# Designing a minibinder for a Microscilla transposase domain

Our target is a transposase IS200-like domain-containing protein from Microscilla.

Target sequence: MENNSKKFYERRSIRLPDYDYTQESLYYITLCCQHRLKLFGEVVNSELMPNAAGKMVEEEWKALTTRFPEIRLHAYVVMPNHFHAIVEMCSTEQMDSKNEKSPTLGNVIAGFKSIVTVNYIRGVKELGWQPFDKKVWQRNYWEHIIRNDQAYQKITDYIIENPIYWKEDDLYT

Starting binder: QLNEFGFLTEAELRERVKIIMEYKAGEAFAENEENFDYVFSKAYNAQTYEGKNWDEVLDVIYDAIDELEALQ

Predicted starting complex, target first:
Amino acid sequence: MENNSKKFYERRSIRLPDYDYTQESLYYITLCCQHRLKLFGEVVNSELMPNAAGKMVEEEWKALTTRFPEIRLHAYVVMPNHFHAIVEMCSTEQMDSKNEKSPTLGNVIAGFKSIVTVNYIRGVKELGWQPFDKKVWQRNYWEHIIRNDQAYQKITDYIIENPIYWKEDDLYT
Amino acid sequence: QLNEFGFLTEAELRERVKIIMEYKAGEAFAENEENFDYVFSKAYNAQTYEGKNWDEVLDVIYDAIDELEALQ
Repeated sequence: MENNSKKFYERRSIRLPDYDYTQESLYYITLCCQHRLKLFGEVVNSELMPNAAGKMVEEEWKALTTRFPEIRLHAYVVMPNHFHAIVEMCSTEQMDSKNEKSPTLGNVIAGFKSIVTVNYIRGVKELGWQPFDKKVWQRNYWEHIIRNDQAYQKITDYIIENPIYWKEDDLYT
Repeated sequence: QLNEFGFLTEAELRERVKIIMEYKAGEAFAENEENFDYVFSKAYNAQTYEGKNWDEVLDVIYDAIDELEALQ
């Protein structure tokens, strides 16, 4: 059990042995809900409490590797009104004579944004989820290339500890 | 780097368009084959030939629905 007074999760170093950062394939991303609506849950006493929609977002993120076998998922968090993740864009070329190009990060995020949108719509219609105004997601997303182990560790810690610092977050509503 | 590009298979885009049409304009509107074909063709062209991302494709879908509703 973590002591909520201290704040950084104490842990052993998390490293990516043999990862070559010059590949520029490891990305920190942030997606925000339109109007900062808290569609995905709440934080109570520094503890993330996803609602059914937040659980759907997590499941769709994890399912992306089936649709896009070229990616690897690292740490992520579904906050009440935004989503953070680290995703690795692996170069994988299928040998089956297809000339399909590998997806870009933008393609992967578009796939994710779109399936969350339509599943959220079903939730509003069929399950009484909180309505939204026209769009679930704010336009575009933020991305940042992770260039070394120190950045990887810092960003991983930030993602894991995001619920603890929710009220201090620029996106807090 | 606030950028993304649309990337859905035709089958995925058909499903997304159908659900959005039902939500925005109702089941009867979405079940109308002429309405669906119009909205889907707009979304498909936006993603496939114009290289638009999901945010832009979604705008195209809503605009196409509004156009059809204005004719009724």

Every structure we discuss, and every rise, fall or tie in binding, is computed rather than measured.

1. We begin with F7->P, which is flagged for a predicted loss of affinity. F7, in a binder loop, rests against the target's F68 and N107. Proline gives up both contacts, and in a shifted pose its backbone hydrogen-bonds to the target's R67. That bond probably cannot make up for the aromatic ring, and the starting binder remains our working design.

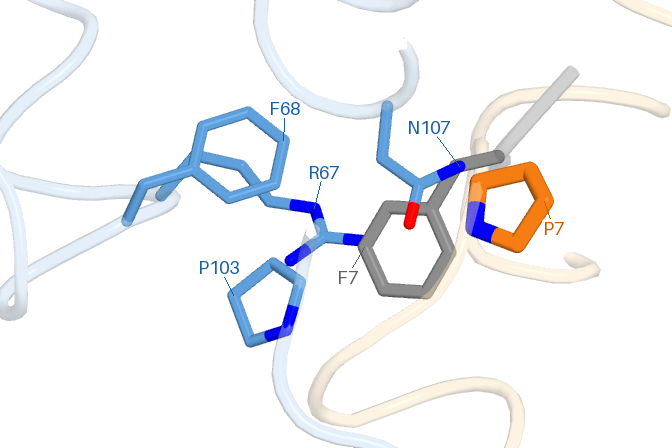
F7->P near the target's R67, F68, P103 and N107, with the old side chain in gray, the new one in orange and target residues in blue. Only one of the repeated predictions is pictured each time, with dashes for its possible hydrogen bonds; only those that persist from model to model count as bonds in the text.

2. Next is W54->Y, and its computed consequence for complex formation is a large loss. W54, in the binder's fourth helix, lies across the target's A110, K113, S114 and T117. With tyrosine, the candidate finds no reliable placement on the target. This patch may need the breadth of tryptophan's two rings, so we keep W54.

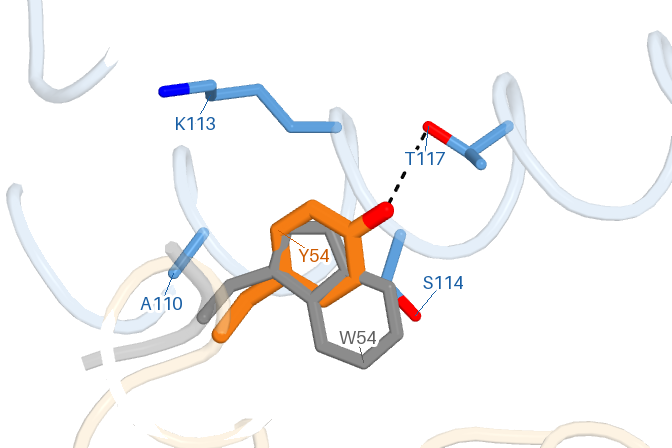
W54->Y beside the target's A110, K113, S114 and T117.

3. N3->D, applied to the working design, yields a looser predicted binder. The loop residue N3 makes a backbone hydrogen bond to the target's Y141, whereas aspartate only grazes the target's K101. The added charge may alter how the loop lies, and we leave it behind.

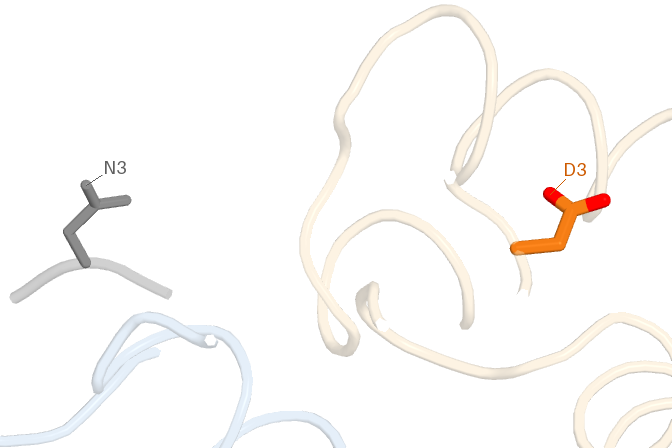
N3->D, with the old binder overlaid on the new pose and no target residue near enough to draw.

4. With R16->F, modelled binding comes out stronger than for the working design. R16, in the binder's first helix, hydrogen-bonds to the target's S114 and leans on S114, I115 and V118. Phenylalanine forfeits the bond and packs against S114, T117 and V118. The pose shifts, and the binder's Y23 gains contact with the target's V124 and a hydrogen bond to the backbone of its F132. This fairly nonpolar surface plausibly suits a ring better than a charge. The candidate becomes our working design.

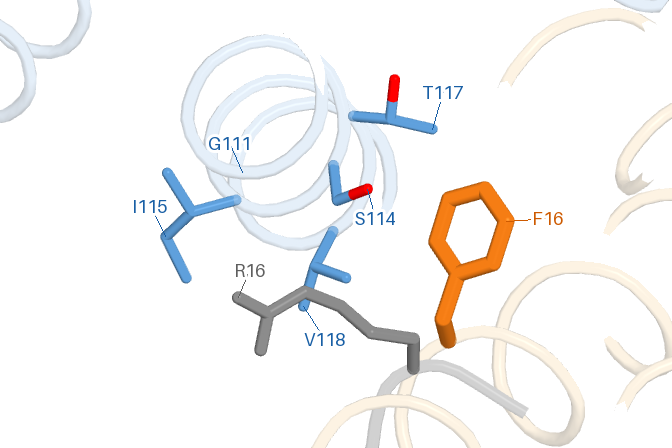
R16->F among the target's G111, S114, I115, T117 and V118.

5. F7->P, now made alongside F16, appears in the prediction to impair binding severely. Here both phenylalanine and proline touch the target's A110 and bond to its R67 through the backbone, so local contacts do not explain the drop. Elsewhere, the binder's W54 loses a hydrogen bond to the target's S114, and the binder's F16 trades the target's T117 for I115. Proline's rigidity may disturb the wider fit. F7 stays.

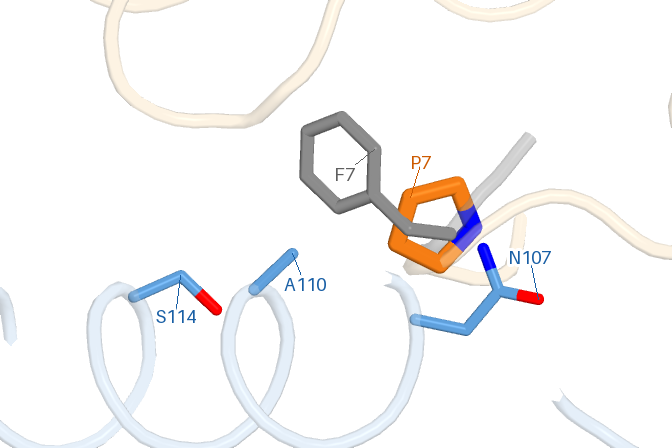
F7->P beside the target's N107, A110 and S114.

6. Carrying I19->L, the modelled complex looks far less stable than that of the working design. I19, in the first helix, meets the target's V118, I121 and R122, but leucine retains only R122. The two side chains are the same size, which suggests that isoleucine's branching is what fits this hydrophobic spot. We keep I19.

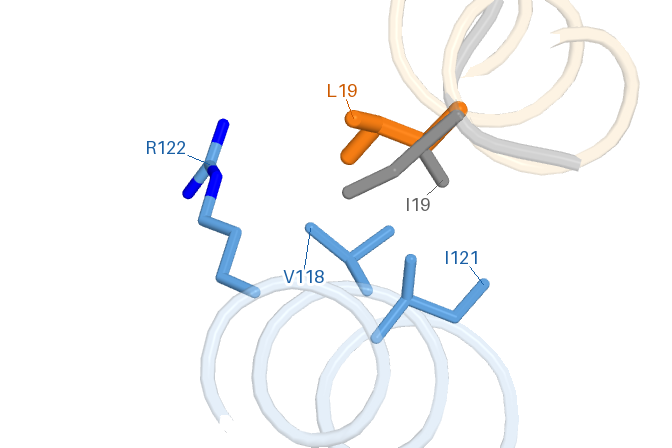
I19->L next to the target's V118, I121 and R122.

7. L58->E is flagged for a predicted gain in affinity. Either side chain, on the fourth helix, packs against the target's K135. A negative charge plausibly suits that lysine and the neighboring K134, although no salt bridge appears. Other contacts rearrange too: the binder's F7 picks up the target's G111, while the binder's F16 exchanges the target's T117 for I115. We carry E58 forward with F16.

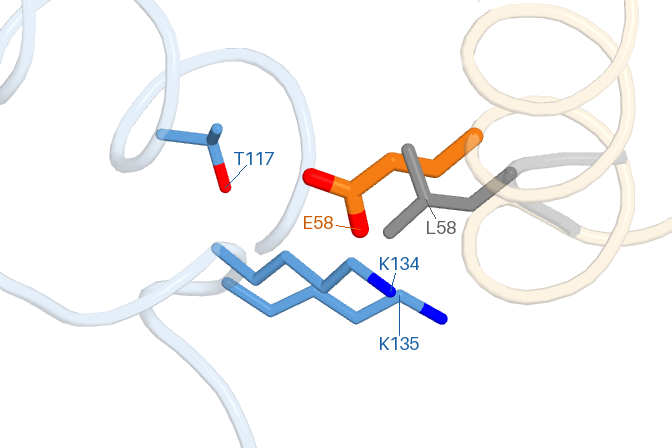
L58->E near the target's T117, K134 and K135.

8. For L8->F, the expected consequence for binding is a steep loss. The loop residue L8 only brushes the target's R67 and S114. Phenylalanine settles onto S114, but the binder's F16 loses the target's S114 and I115, and the binder's I19 loses the target's V118. The bulkier ring seems to crowd out more useful contacts, so L8 remains.

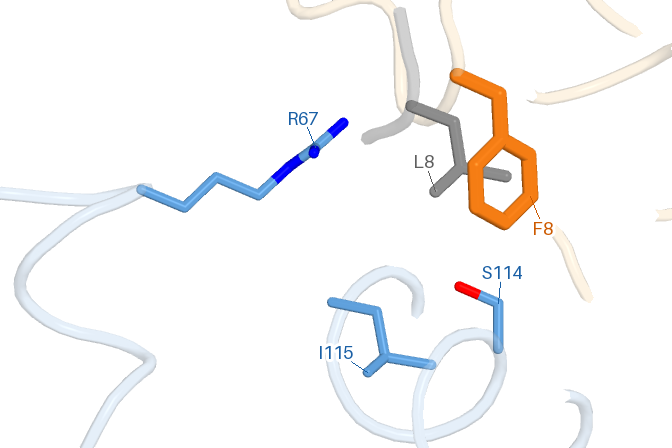
L8->F beside the target's R67, S114 and I115.

9. E56->S yields a much looser binder in the model. E56, in the fourth helix, hardly reaches the target's R139. Serine contacts the target's A110 in a shifted pose, where the binder's W54 comes away from the target's K113, S114 and T117. That displacement likely accounts for the loss, though why serine prompts it is unclear. We retain E56.

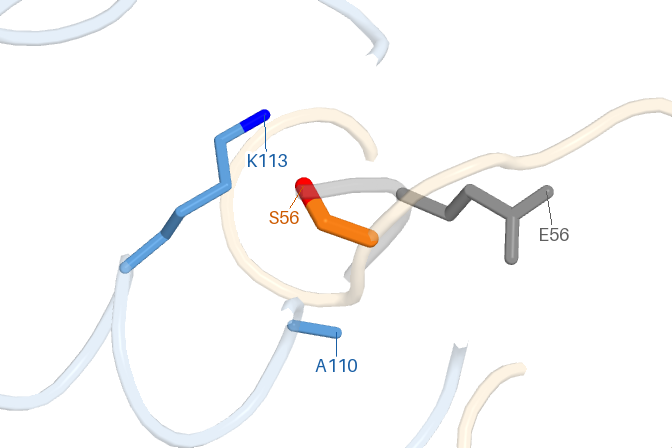
E56->S near the target's A110 and K113, with the old binder overlaid on the new pose.

10. With F5->D, predicted binding comes out weaker than for the working design. F5, in the loop, just skims the target's K101 and N107. Aspartate forms a salt bridge with the target's K113 and hydrogen bonds with its N140. But the pose moves, and the binder's F7 and F16 lose the target's A110 and G111, and its S114, respectively. The new polar contacts apparently do not repay that packing, and we drop the change.

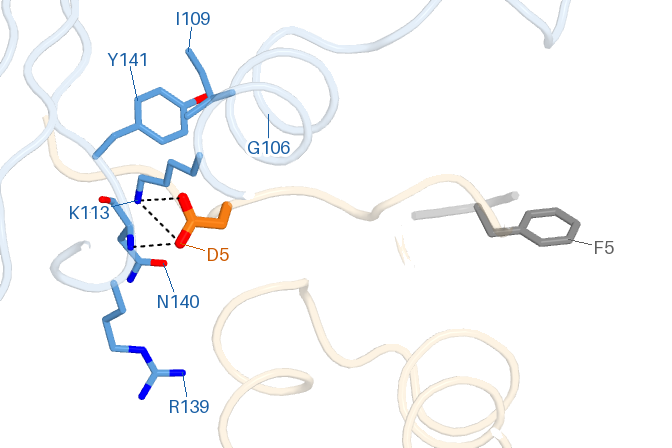
F5->D near the target's G106, I109, K113, R139, N140 and Y141, with the old binder overlaid on the new pose.

11. F7->A appears, by computation, to impair binding greatly. In the working design, F7 covers the target's N107, A110, G111 and S114. Alanine preserves the backbone bond to the target's R67 but none of that packing, which points to the ring as the valuable part. The working design stands.

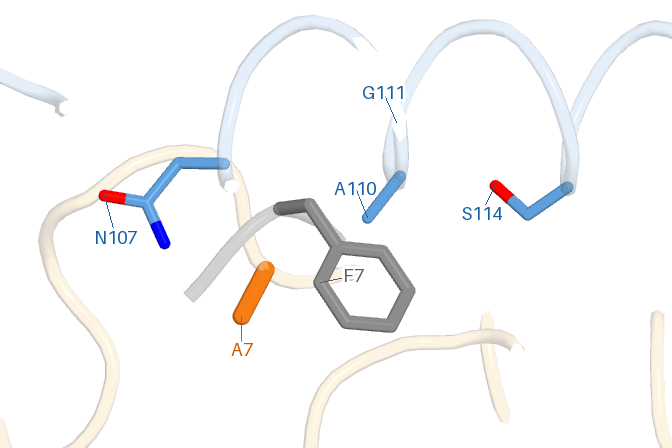
F7->A beside the target's N107, A110, G111 and S114.

12. Carrying F7->N, the predicted complex is much less stable. Asparagine makes only glancing contact with the target's N107, losing the ring's packing and the bond to the target's R67 as the pose shifts. A small polar group seems a poor substitute for a broad nonpolar face, so we keep phenylalanine.

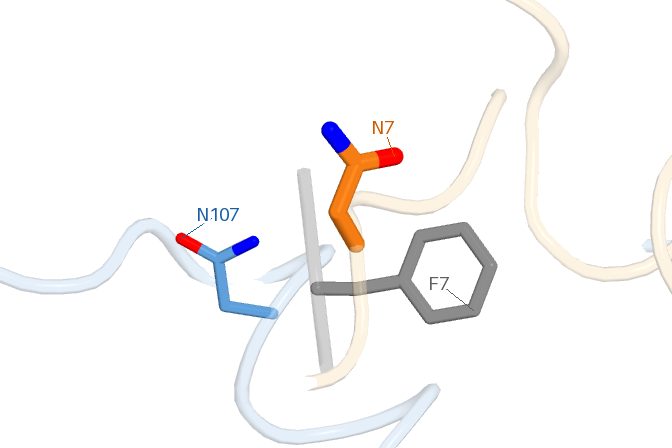
F7->N near the target's N107, with the old binder overlaid on the new pose.

13. E12->M is flagged for a large predicted loss of affinity. E12, in the first helix, forms a salt bridge with the target's R67. Methionine instead touches the target's V118, which the binder's I19 no longer contacts. We may be losing both a charge pair and a well-fitted hydrophobic contact. E12 stays.

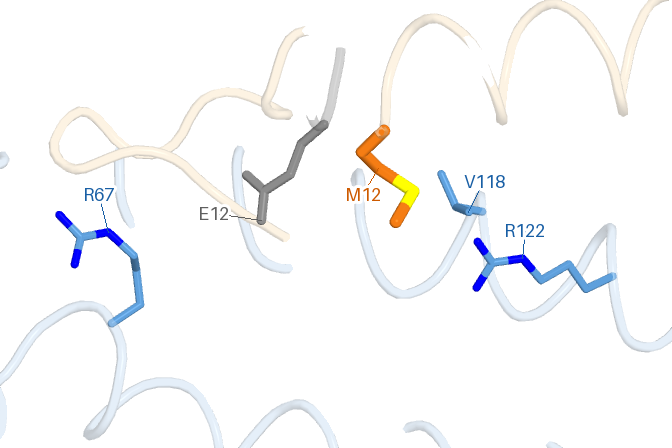
E12->M among the target's R67, V118 and R122.

14. For Y62->W, the computed consequence for binding is essentially no difference. Y62, in the fourth helix, hydrogen-bonds to the backbone of the target's K134 and rests on its K135. Tryptophan simply packs against K134. Either ring can apparently lie along a lysine, and with no clear gain we keep tyrosine.

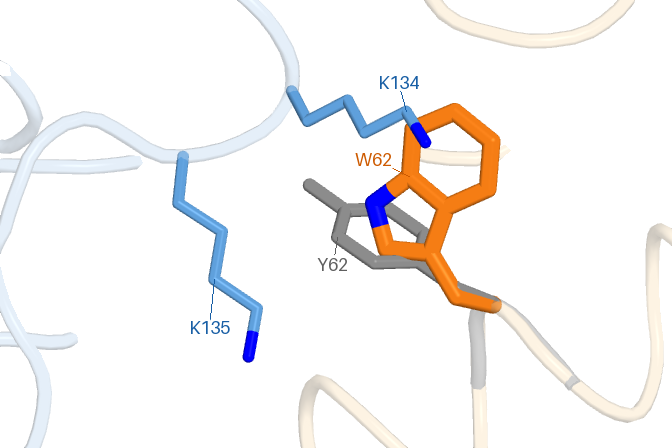
Y62->W beside the target's K134 and K135.

15. I20->T yields a far looser predicted binder. Both residues, in the first helix, scarcely touch the target's I121, so direct contacts offer no explanation. Threonine might support the binder's own fold less well, since the binder's F7, F16 and W54 each lose a target contact. We keep I20.

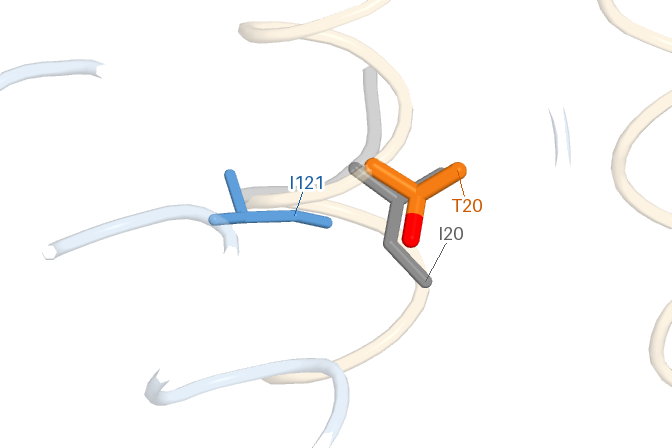
I20->T near the target's I121.

16. With G6->H, modelled binding comes out much weaker than for the working design. G6 lightly touches the target's N107, and histidine makes no lasting contact with the target. The contacts leave this loss unexplained, although glycine may allow a loop shape that histidine resists. We set the change aside.

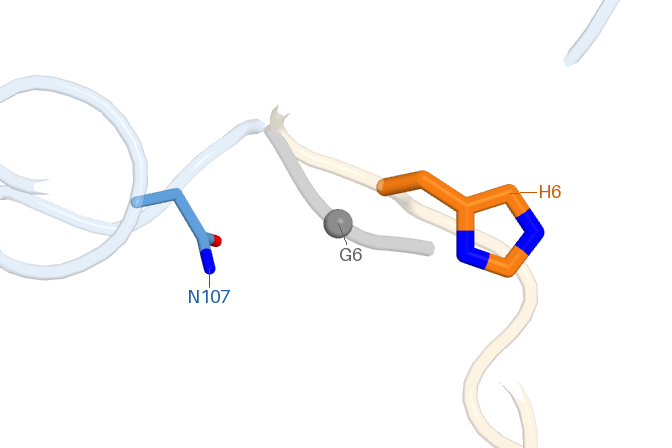
G6->H near the target's N107.

The best design overall is candidate 7, which carries R16->F and L58->E. Its interface is confidently modelled, and it is predicted to bind far better than the starting binder.

Final binder: QLNEFGFLTEAELREFVKIIMEYKAGEAFAENEENFDYVFSKAYNAQTYEGKNWDEVEDVIYDAIDELEALQ

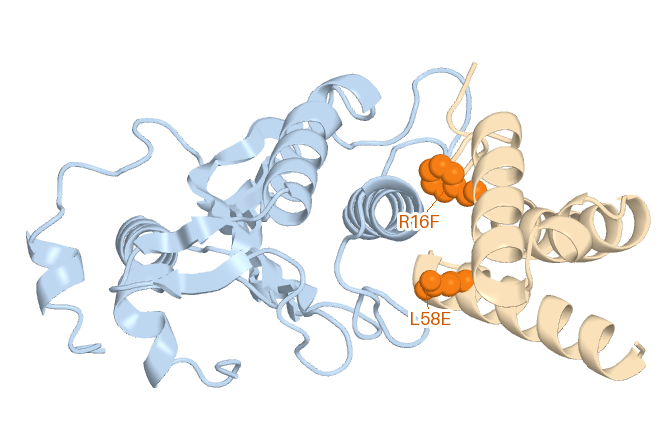
The whole final complex, with the target in pale blue, the binder in pale orange and the side chains that differ from the start as orange spheres.

So what does this target want? The predictions favor well-fitted nonpolar side chains along its helical surface from N107 to K125. On the binder, that means phenylalanine at 7 and 16, tryptophan at 54 and isoleucine at 19, with Y23 extending the packing toward the target's F132.

Around that core, the predictions favor acidic residues facing the target's positive charges. The binder's E12, E15 and E22 pair with the target's R67, R122 and K125. The binder's D55, E58 and D59 face the target's K113, K135 and R139, and either tyrosine or tryptophan serves at binder position 62. Binder positions 15, 22, 23, 55 and 59 go unvaried, so their roles rest on modelled contacts alone.

The predictions argue against shrinking the rings at binder positions 7 and 54, swapping I19 for leucine, removing the charge at 12 or adding bulk at 8. They also counsel care with the binder's N3, F5, G6, I20 and E56, which matter despite limited contact. Above all, they disfavor new contacts that come at the expense of the central packing.